The target is a rhodanese-related sulfurtransferase from Rhodobacterales.

Target sequence: MLNFMMGRQATASRMSPQEAVTKSKNGEVIVVDVRDHNELMMTGKAEGAVHIPLSVLQMQVNPSSPDFHPALDTSKPIAVYCASGARSSMAAQVFQQHGFDEVHNIGGLGHWQMAGGNIERA

Starting minibinder: SEEERKRIEKEFKKAEKEVLKIAKKLIKEGKNEEAKSIMTPLVMKYGQYAETPEMAKIMEELFNQ

Folding the sequences together gives this model.
């Protein structure tokens, strides 16, 4: 009976895009789009998402930095996406290195849309 | 331009094929940090133009475990 001291989980079930859509509406997760600005101009972004391009993410996720993005909150889960999940896999590690304890790669904007998520256009 | 976009797509497809083959071998050999070091430039250079499901799967394996 090692669960008592254990481990919590390694196998944590990862937040699905559908869970991210639901929790975003309730304010229970911060959704982050790490694509470049030009991509958002073409497609919009997930409704309510914070946009932080991967290229500047390192500078904007440190809570001790004056560049810390004002919409980020280390007490909330992060759900990060890009076009298909490749860039957001790197982004998830960057968040984890800066004190965000629960970070989920939810894939791409298309997965958000297929899960019923709304798109916010500029 | 359309010609520039096609050139970038050809460049990406060639680079992806070569890099993914090497990255898969490094992962199989337990050399995940080396695999990260060759995948990161590919994703940073081409991600805004093209991402593939296979690239995303490998990146998730390397960076989320």

Every structure and effect described here comes from a computer model's assessment of the interface, not from measurement.

What does L42I/E54P do to the starting design? It is predicted to strengthen binding and becomes the best design so far. Neither binder position, 42 in helix 2 or 54 in helix 3, has a steady contact with the target before or after. Elsewhere, the binder's Lys36 gains a hydrogen bond to target Gln93, and its Gln48 trades a hydrogen bond to target Asp36 for contact with Glu39. Proline often suits the start of a helix, so Pro54 may steady helix 3, but the contacts offer no direct explanation.

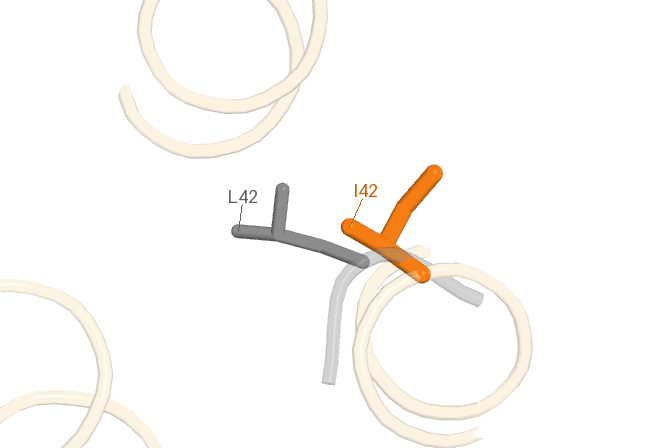
L42I, with the old side chain gray and the new one orange; target residues, blue in close-ups, are too distant to appear here. These views use one predicted model apiece and draw its polar contacts as dashes; a bond that most other predictions lack is treated as absent in the text.

How does R5K/E51D fare? Computed binding goes up, and both replacements stay. Binder position 5, in helix 1, makes no steady target contact, while loop position 51 nestles against the target stretch from Cys82 to Arg87. Asp51 keeps the salt bridge that Glu51 makes with target Arg87, adds packing against Ser84, and shifts its hydrogen bonds along the target backbone, gaining Ala83 and giving up Arg87. This stretch runs from a loop into the start of a helix, where exposed backbone NH groups tend to welcome a negative charge. The shorter aspartate plausibly fits that cradle better.

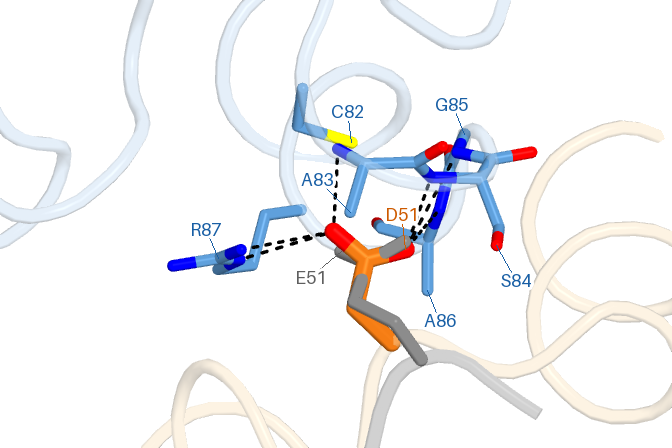
E51D beside target residues Cys82 through Arg87.

What about A56V/E60N, both in helix 3? This variant is predicted to weaken binding sharply and is dropped. Val56 touches target Ser84, Gly85 and Ala86, just as alanine does. Asn60 hydrogen-bonds to target Ser89 and Asn105, whereas Glu60 bonds to Ser89 through its backbone. However, the binder's Asp51 loses its hydrogen bonds with target Ser84 and its contact with Cys82. One reading is that the branched valine nudges the target loop away from Asp51.

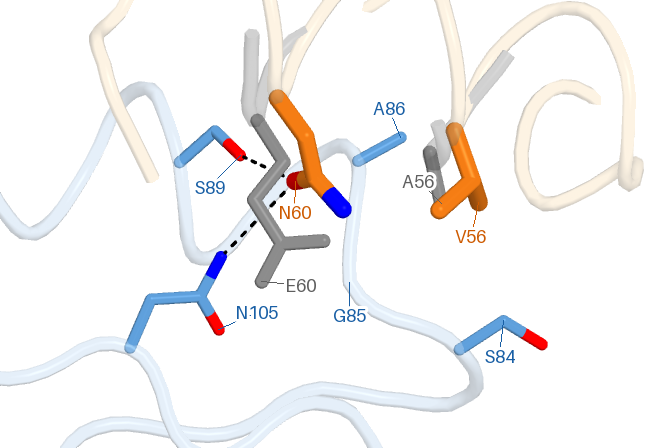
A56V and E60N with target Ser84, Gly85, Ala86, Ser89 and Asn105.

What happens with G47A/D51P in the binder's loop? The pair comes out far behind in the prediction and is set aside. In the best design so far, Gly47 only grazes target Arg87, while Asp51 holds the target backbone. The variant cannot be placed reliably, so its contacts are unknown. Proline removes the carboxylate and alanine narrows the shapes the loop can adopt, and either could be costly.

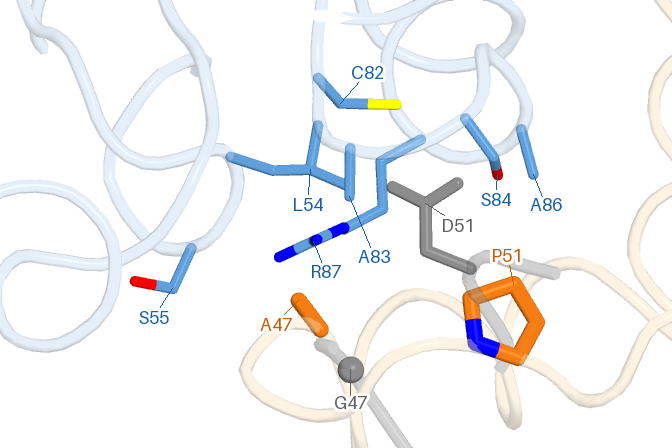
G47A and D51P with nearby target residues, including Leu54, Cys82, Ser84 and Arg87.

Where does V43I/A56F lead? Computed binding goes down, so neither replacement is kept. In helix 2, Ile43 rests against target Arg87 and Met90 as valine does, and the binder's Phe56 still meets target Ser84 through Ala86. The binder's Asp51 gains a hydrogen bond to target Ser84 but stops packing against Ala86, and its Glu60 loses the bond to target Ser89. The added bulk finds no new partners and may disturb its neighbors.

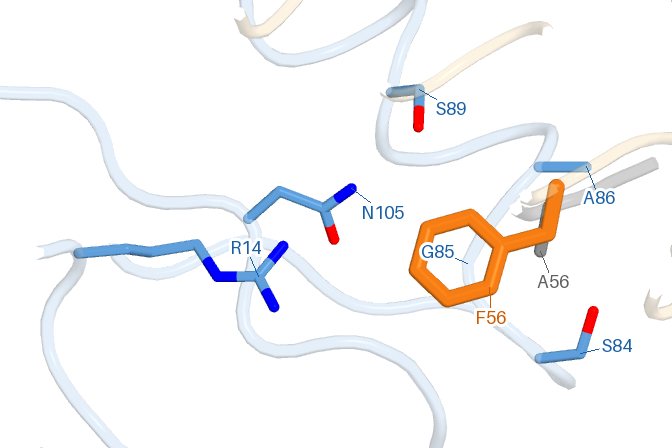
A56F among target Arg14, Ser84, Gly85, Ala86, Ser89 and Asn105.

Does A15L/P41K make a difference? It is predicted to boost binding and is carried forward. Binder positions 15 in helix 1 and 41 in helix 2 lack steady target contacts in either form. Even so, the binder's Gln48 now hydrogen-bonds to target Asp36 and Asn38, while its Glu60 and Asn64 lose their bonds to target Ser89. The benefit is presumably indirect: removing a proline may regularize helix 2, and leucine may fill out the binder's own core.

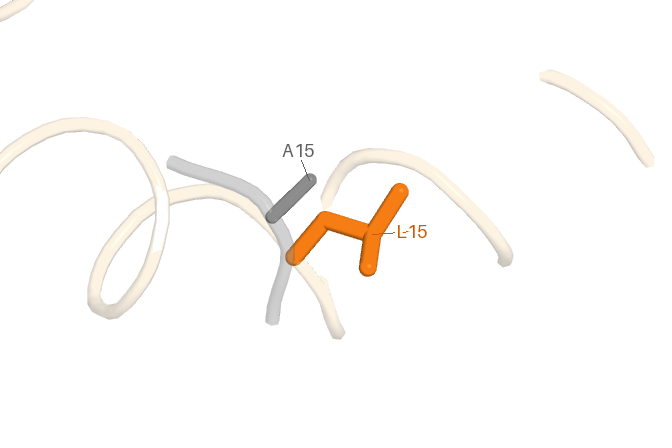
A15L, with no target residue near enough to draw.

How about E60D/F63Y in helix 3? This variant comes out ahead in the prediction and is now the best design so far. Glu60 has only a glancing contact with target Ser89, whereas Asp60 forms a salt bridge with target Arg14. Tyr63 keeps the phenylalanine's place against target Ser89, Met90 and Gln93, and the binder's Lys36 regains a hydrogen bond to Gln93 that was lost with R5K/E51D. The charge pair is an appealing explanation, though tyrosine may also suit this partly polar patch.

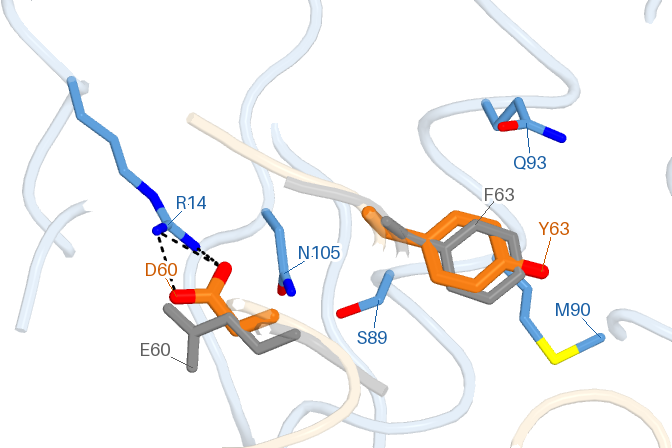
E60D and F63Y with target Arg14, Ser89, Met90, Gln93 and Asn105.

What comes of G47M/E61K? Computed binding drops steeply, and the variant is discarded. Beforehand, the binder's Gly47 just brushes target Arg87, and its Glu61 in helix 3 has no steady partner on the target. No dependable arrangement of the new complex emerges. Together with the variant containing G47A, this hints that the loop needs glycine's small size or flexibility, although neither variant changes that position alone.

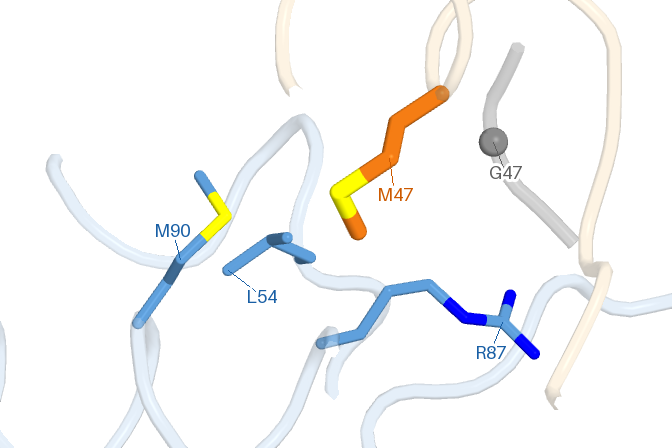
G47M laid onto the earlier design's pose, near target Leu54, Arg87 and Met90.

What is the effect of D51E/M59A? It is predicted to diminish binding greatly and is not adopted. Glu51 keeps the salt bridge to target Arg87 but lacks aspartate's hydrogen bond to the Ala86 backbone. In helix 3, Met59 spans target Ala86 and Met90, while Ala59 reaches only Ala86. The binder's Thr40 and Met44 also lose touch with Met90. Uncovering that hydrophobic side chain probably adds to any cost of returning to glutamate.

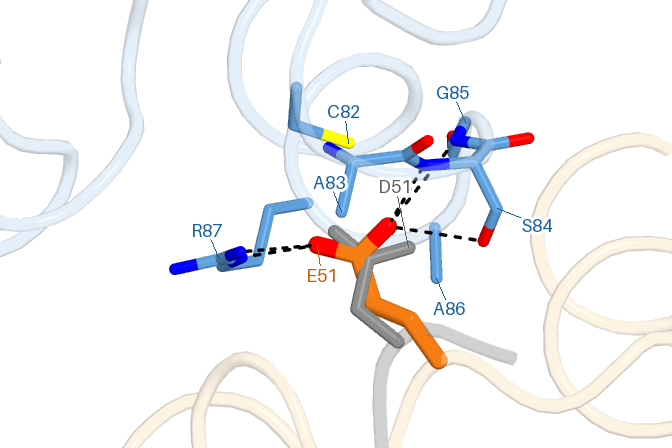
D51E against the target stretch from Cys82 to Arg87.

How does the design respond to T52P/D60G? It falls far behind in the prediction, so Thr52 and Asp60 remain. The binder's loop residue Thr52 lightly touches target Ser84, and its Asp60 pairs with target Arg14. The variant's placement is too uncertain for contacts to be read. Glycine cannot make that salt bridge and tends to destabilize helices, while proline could distort the loop right beside the binder's Asp51.

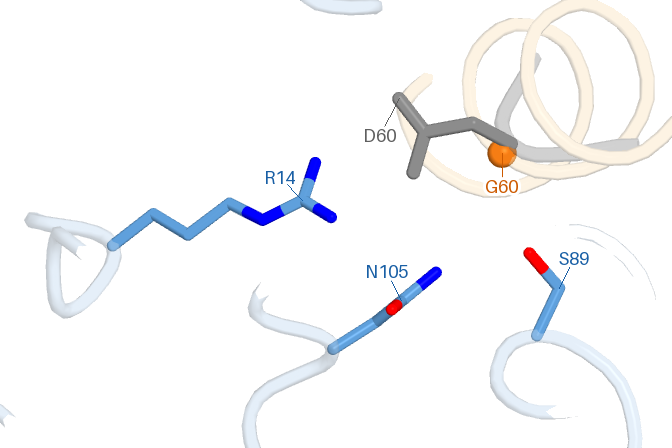
D60G overlaid on the earlier design's pose, with target Arg14, Ser89 and Asn105.

And T40A/A50D? Predicted binding is much weaker, and the pair is left behind. In helix 2, Ala40 still touches target Met90, as threonine does. In the binder's loop, Ala50 skims target Ala86, but Asp50 finds no steady partner. Hydrogen bonds from binder Lys36 to target Gln93 and from binder Gln48 to target Asp36 disappear. Another negative charge next to Asp51 might unsettle the loop, though the smaller residue at 40 could also contribute.

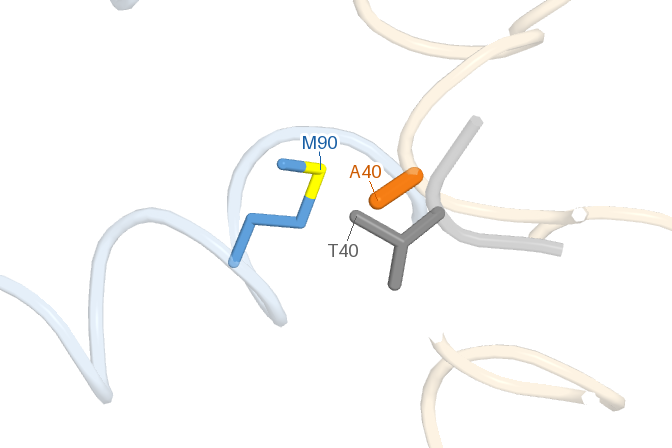
T40A next to target Met90.

What does A56Q/L62Q bring to helix 3? Computed binding goes down by a wide margin, and the best design so far stands. Gln56 touches target Ser84 and Gly85 but loses alanine's contact with Ala86, while binder position 62 has no steady target contact either way. The whole binder shifts, and its Lys36 and Gln48 lose their hydrogen bonds to the target. This suggests that a long side chain at 56 has too little room.

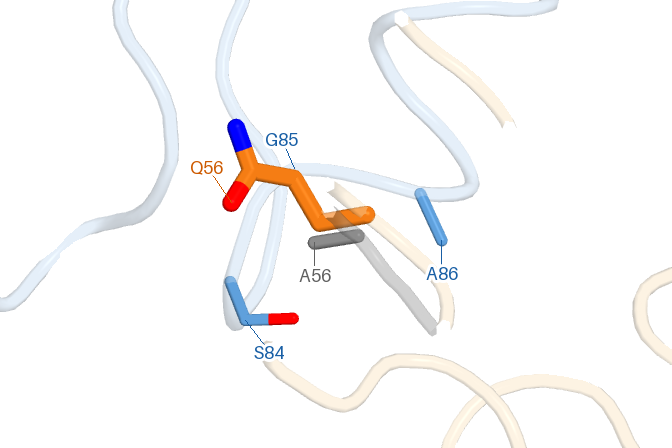
A56Q facing target Ser84, Gly85 and Ala86.

How does M44E/A56I compare? It is predicted to weaken binding severely and is not retained. In the best design so far, Met44 in helix 2 leans on target Met90, and Ala56 sits against target Ser84 through Ala86. The model gives no trustworthy complex for the variant. A charge beside Met90 and a branched side chain against the target loop are both plausible liabilities.

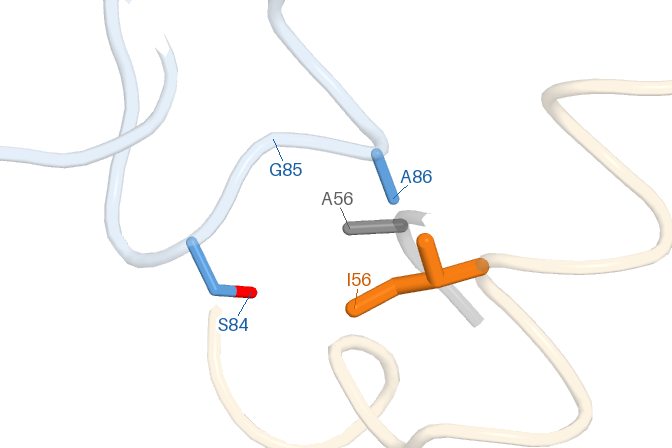
A56I alongside target Ser84, Gly85 and Ala86.

What follows from Q48I/N64Q? The variant comes out well behind in the prediction, a large setback that rules it out. In the binder's loop, Ile48 preserves contact with target Glu39, but its hydrocarbon side chain cannot make glutamine's hydrogen bonds to Asp36 and Asn38. Near the binder's end, Asn64 has a faint contact with target Arg14, and Gln64 has no steady one. The lost polar bonds at 48 seem the likelier cause.

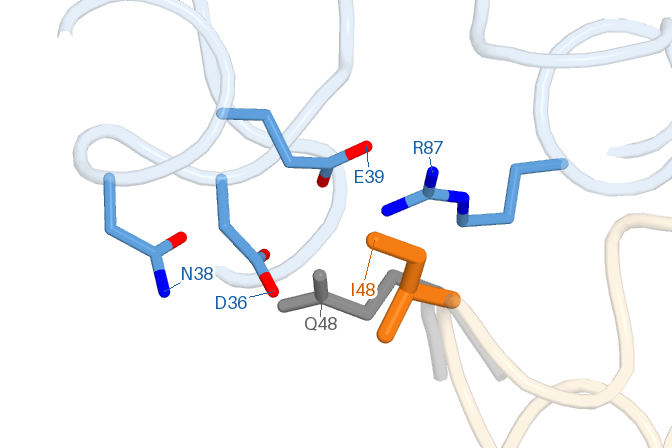
Q48I with target Asp36, Asn38, Glu39 and Arg87.

Where does A56L/D60N land? It is predicted to diminish binding substantially, and neither replacement stays. With no reliable placement for the variant, only the old contacts offer clues. Leucine adds bulk where Ala56 meets target Ser84 through Ala86, and asparagine removes the charge that Asp60 presents to target Arg14. Either or both could be responsible.

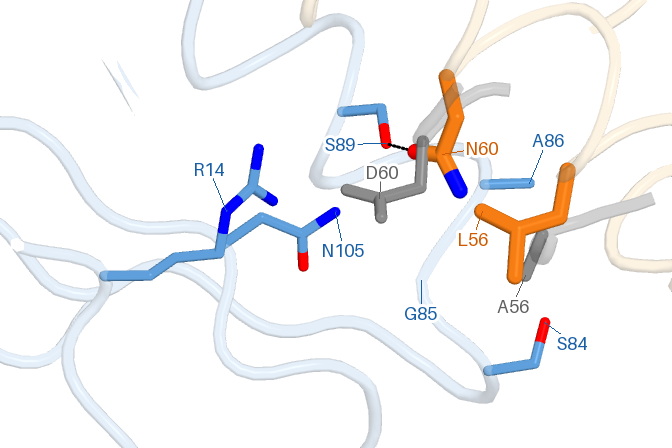
A56L and D60N with target Arg14, Ser84, Gly85, Ala86, Ser89 and Asn105.

What does the combination D51E/A56F do? Computed binding falls a long way, and the variant is rejected. Glu51 again retains the salt bridge to target Arg87 while missing the bond to the Ala86 backbone. Phe56 touches only target Gly85, giving up Ser84 and Ala86, and the binder's Lys36 and Gln48 lose their hydrogen bonds to the target. Enlarging two residues that face the same target loop probably crowds it.

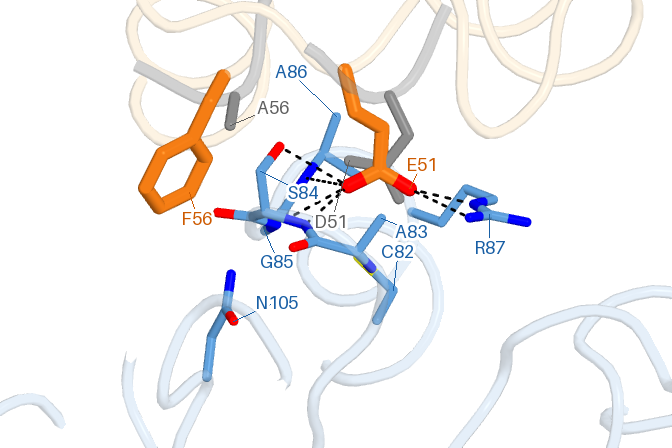
D51E and A56F with target Cys82 through Arg87 and Asn105.

The best design overall is the one reached with E60D/F63Y, which carries R5K/A15L/P41K/L42I/E51D/E54P/E60D/F63Y. It comes out far ahead of the start in the prediction, and its interface is modelled with confidence.

Final sequence: SEEEKKRIEKEFKKLEKEVLKIAKKLIKEGKNEEAKSIMTKIVMKYGQYADTPPMAKIMDELYNQ

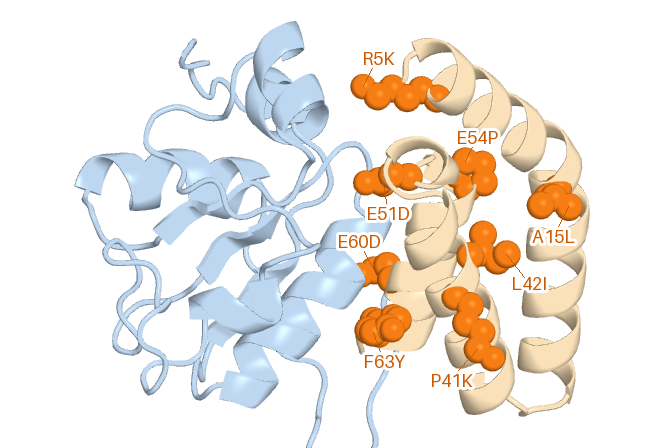
The whole final complex, with the target pale blue, the binder pale orange and side chains that differ from the start shown as orange spheres.

For this target, the predictions favor a short acidic residue at binder position 51, where aspartate hydrogen-bonds to the target backbone from Ala83 to Ala86 and pairs with Arg87. Close by, they favor small residues: glycine at 47 and alanine at 56. Every variant with a larger residue at either position is predicted to bind worse, although each also carries a second replacement.

Around that center, the favored binder surrounds target Met90 with the largely nonpolar surfaces of Thr40, Val43, Met44, Met59 and the aromatic Tyr63. Polar side chains secure the edges, with binder Gln48 reaching target Asp36 and Asn38, binder Asp60 reaching target Arg14, and binder Lys36 reaching target Gln93. Replacements away from the interface can also help, perhaps by supporting the helices. The predictions argue against bulk at 47 or 56, proline at 51 or 52, trimming or charging the residues around target Met90, and giving up the hydrogen bonds at 48 or the negative charge at 60.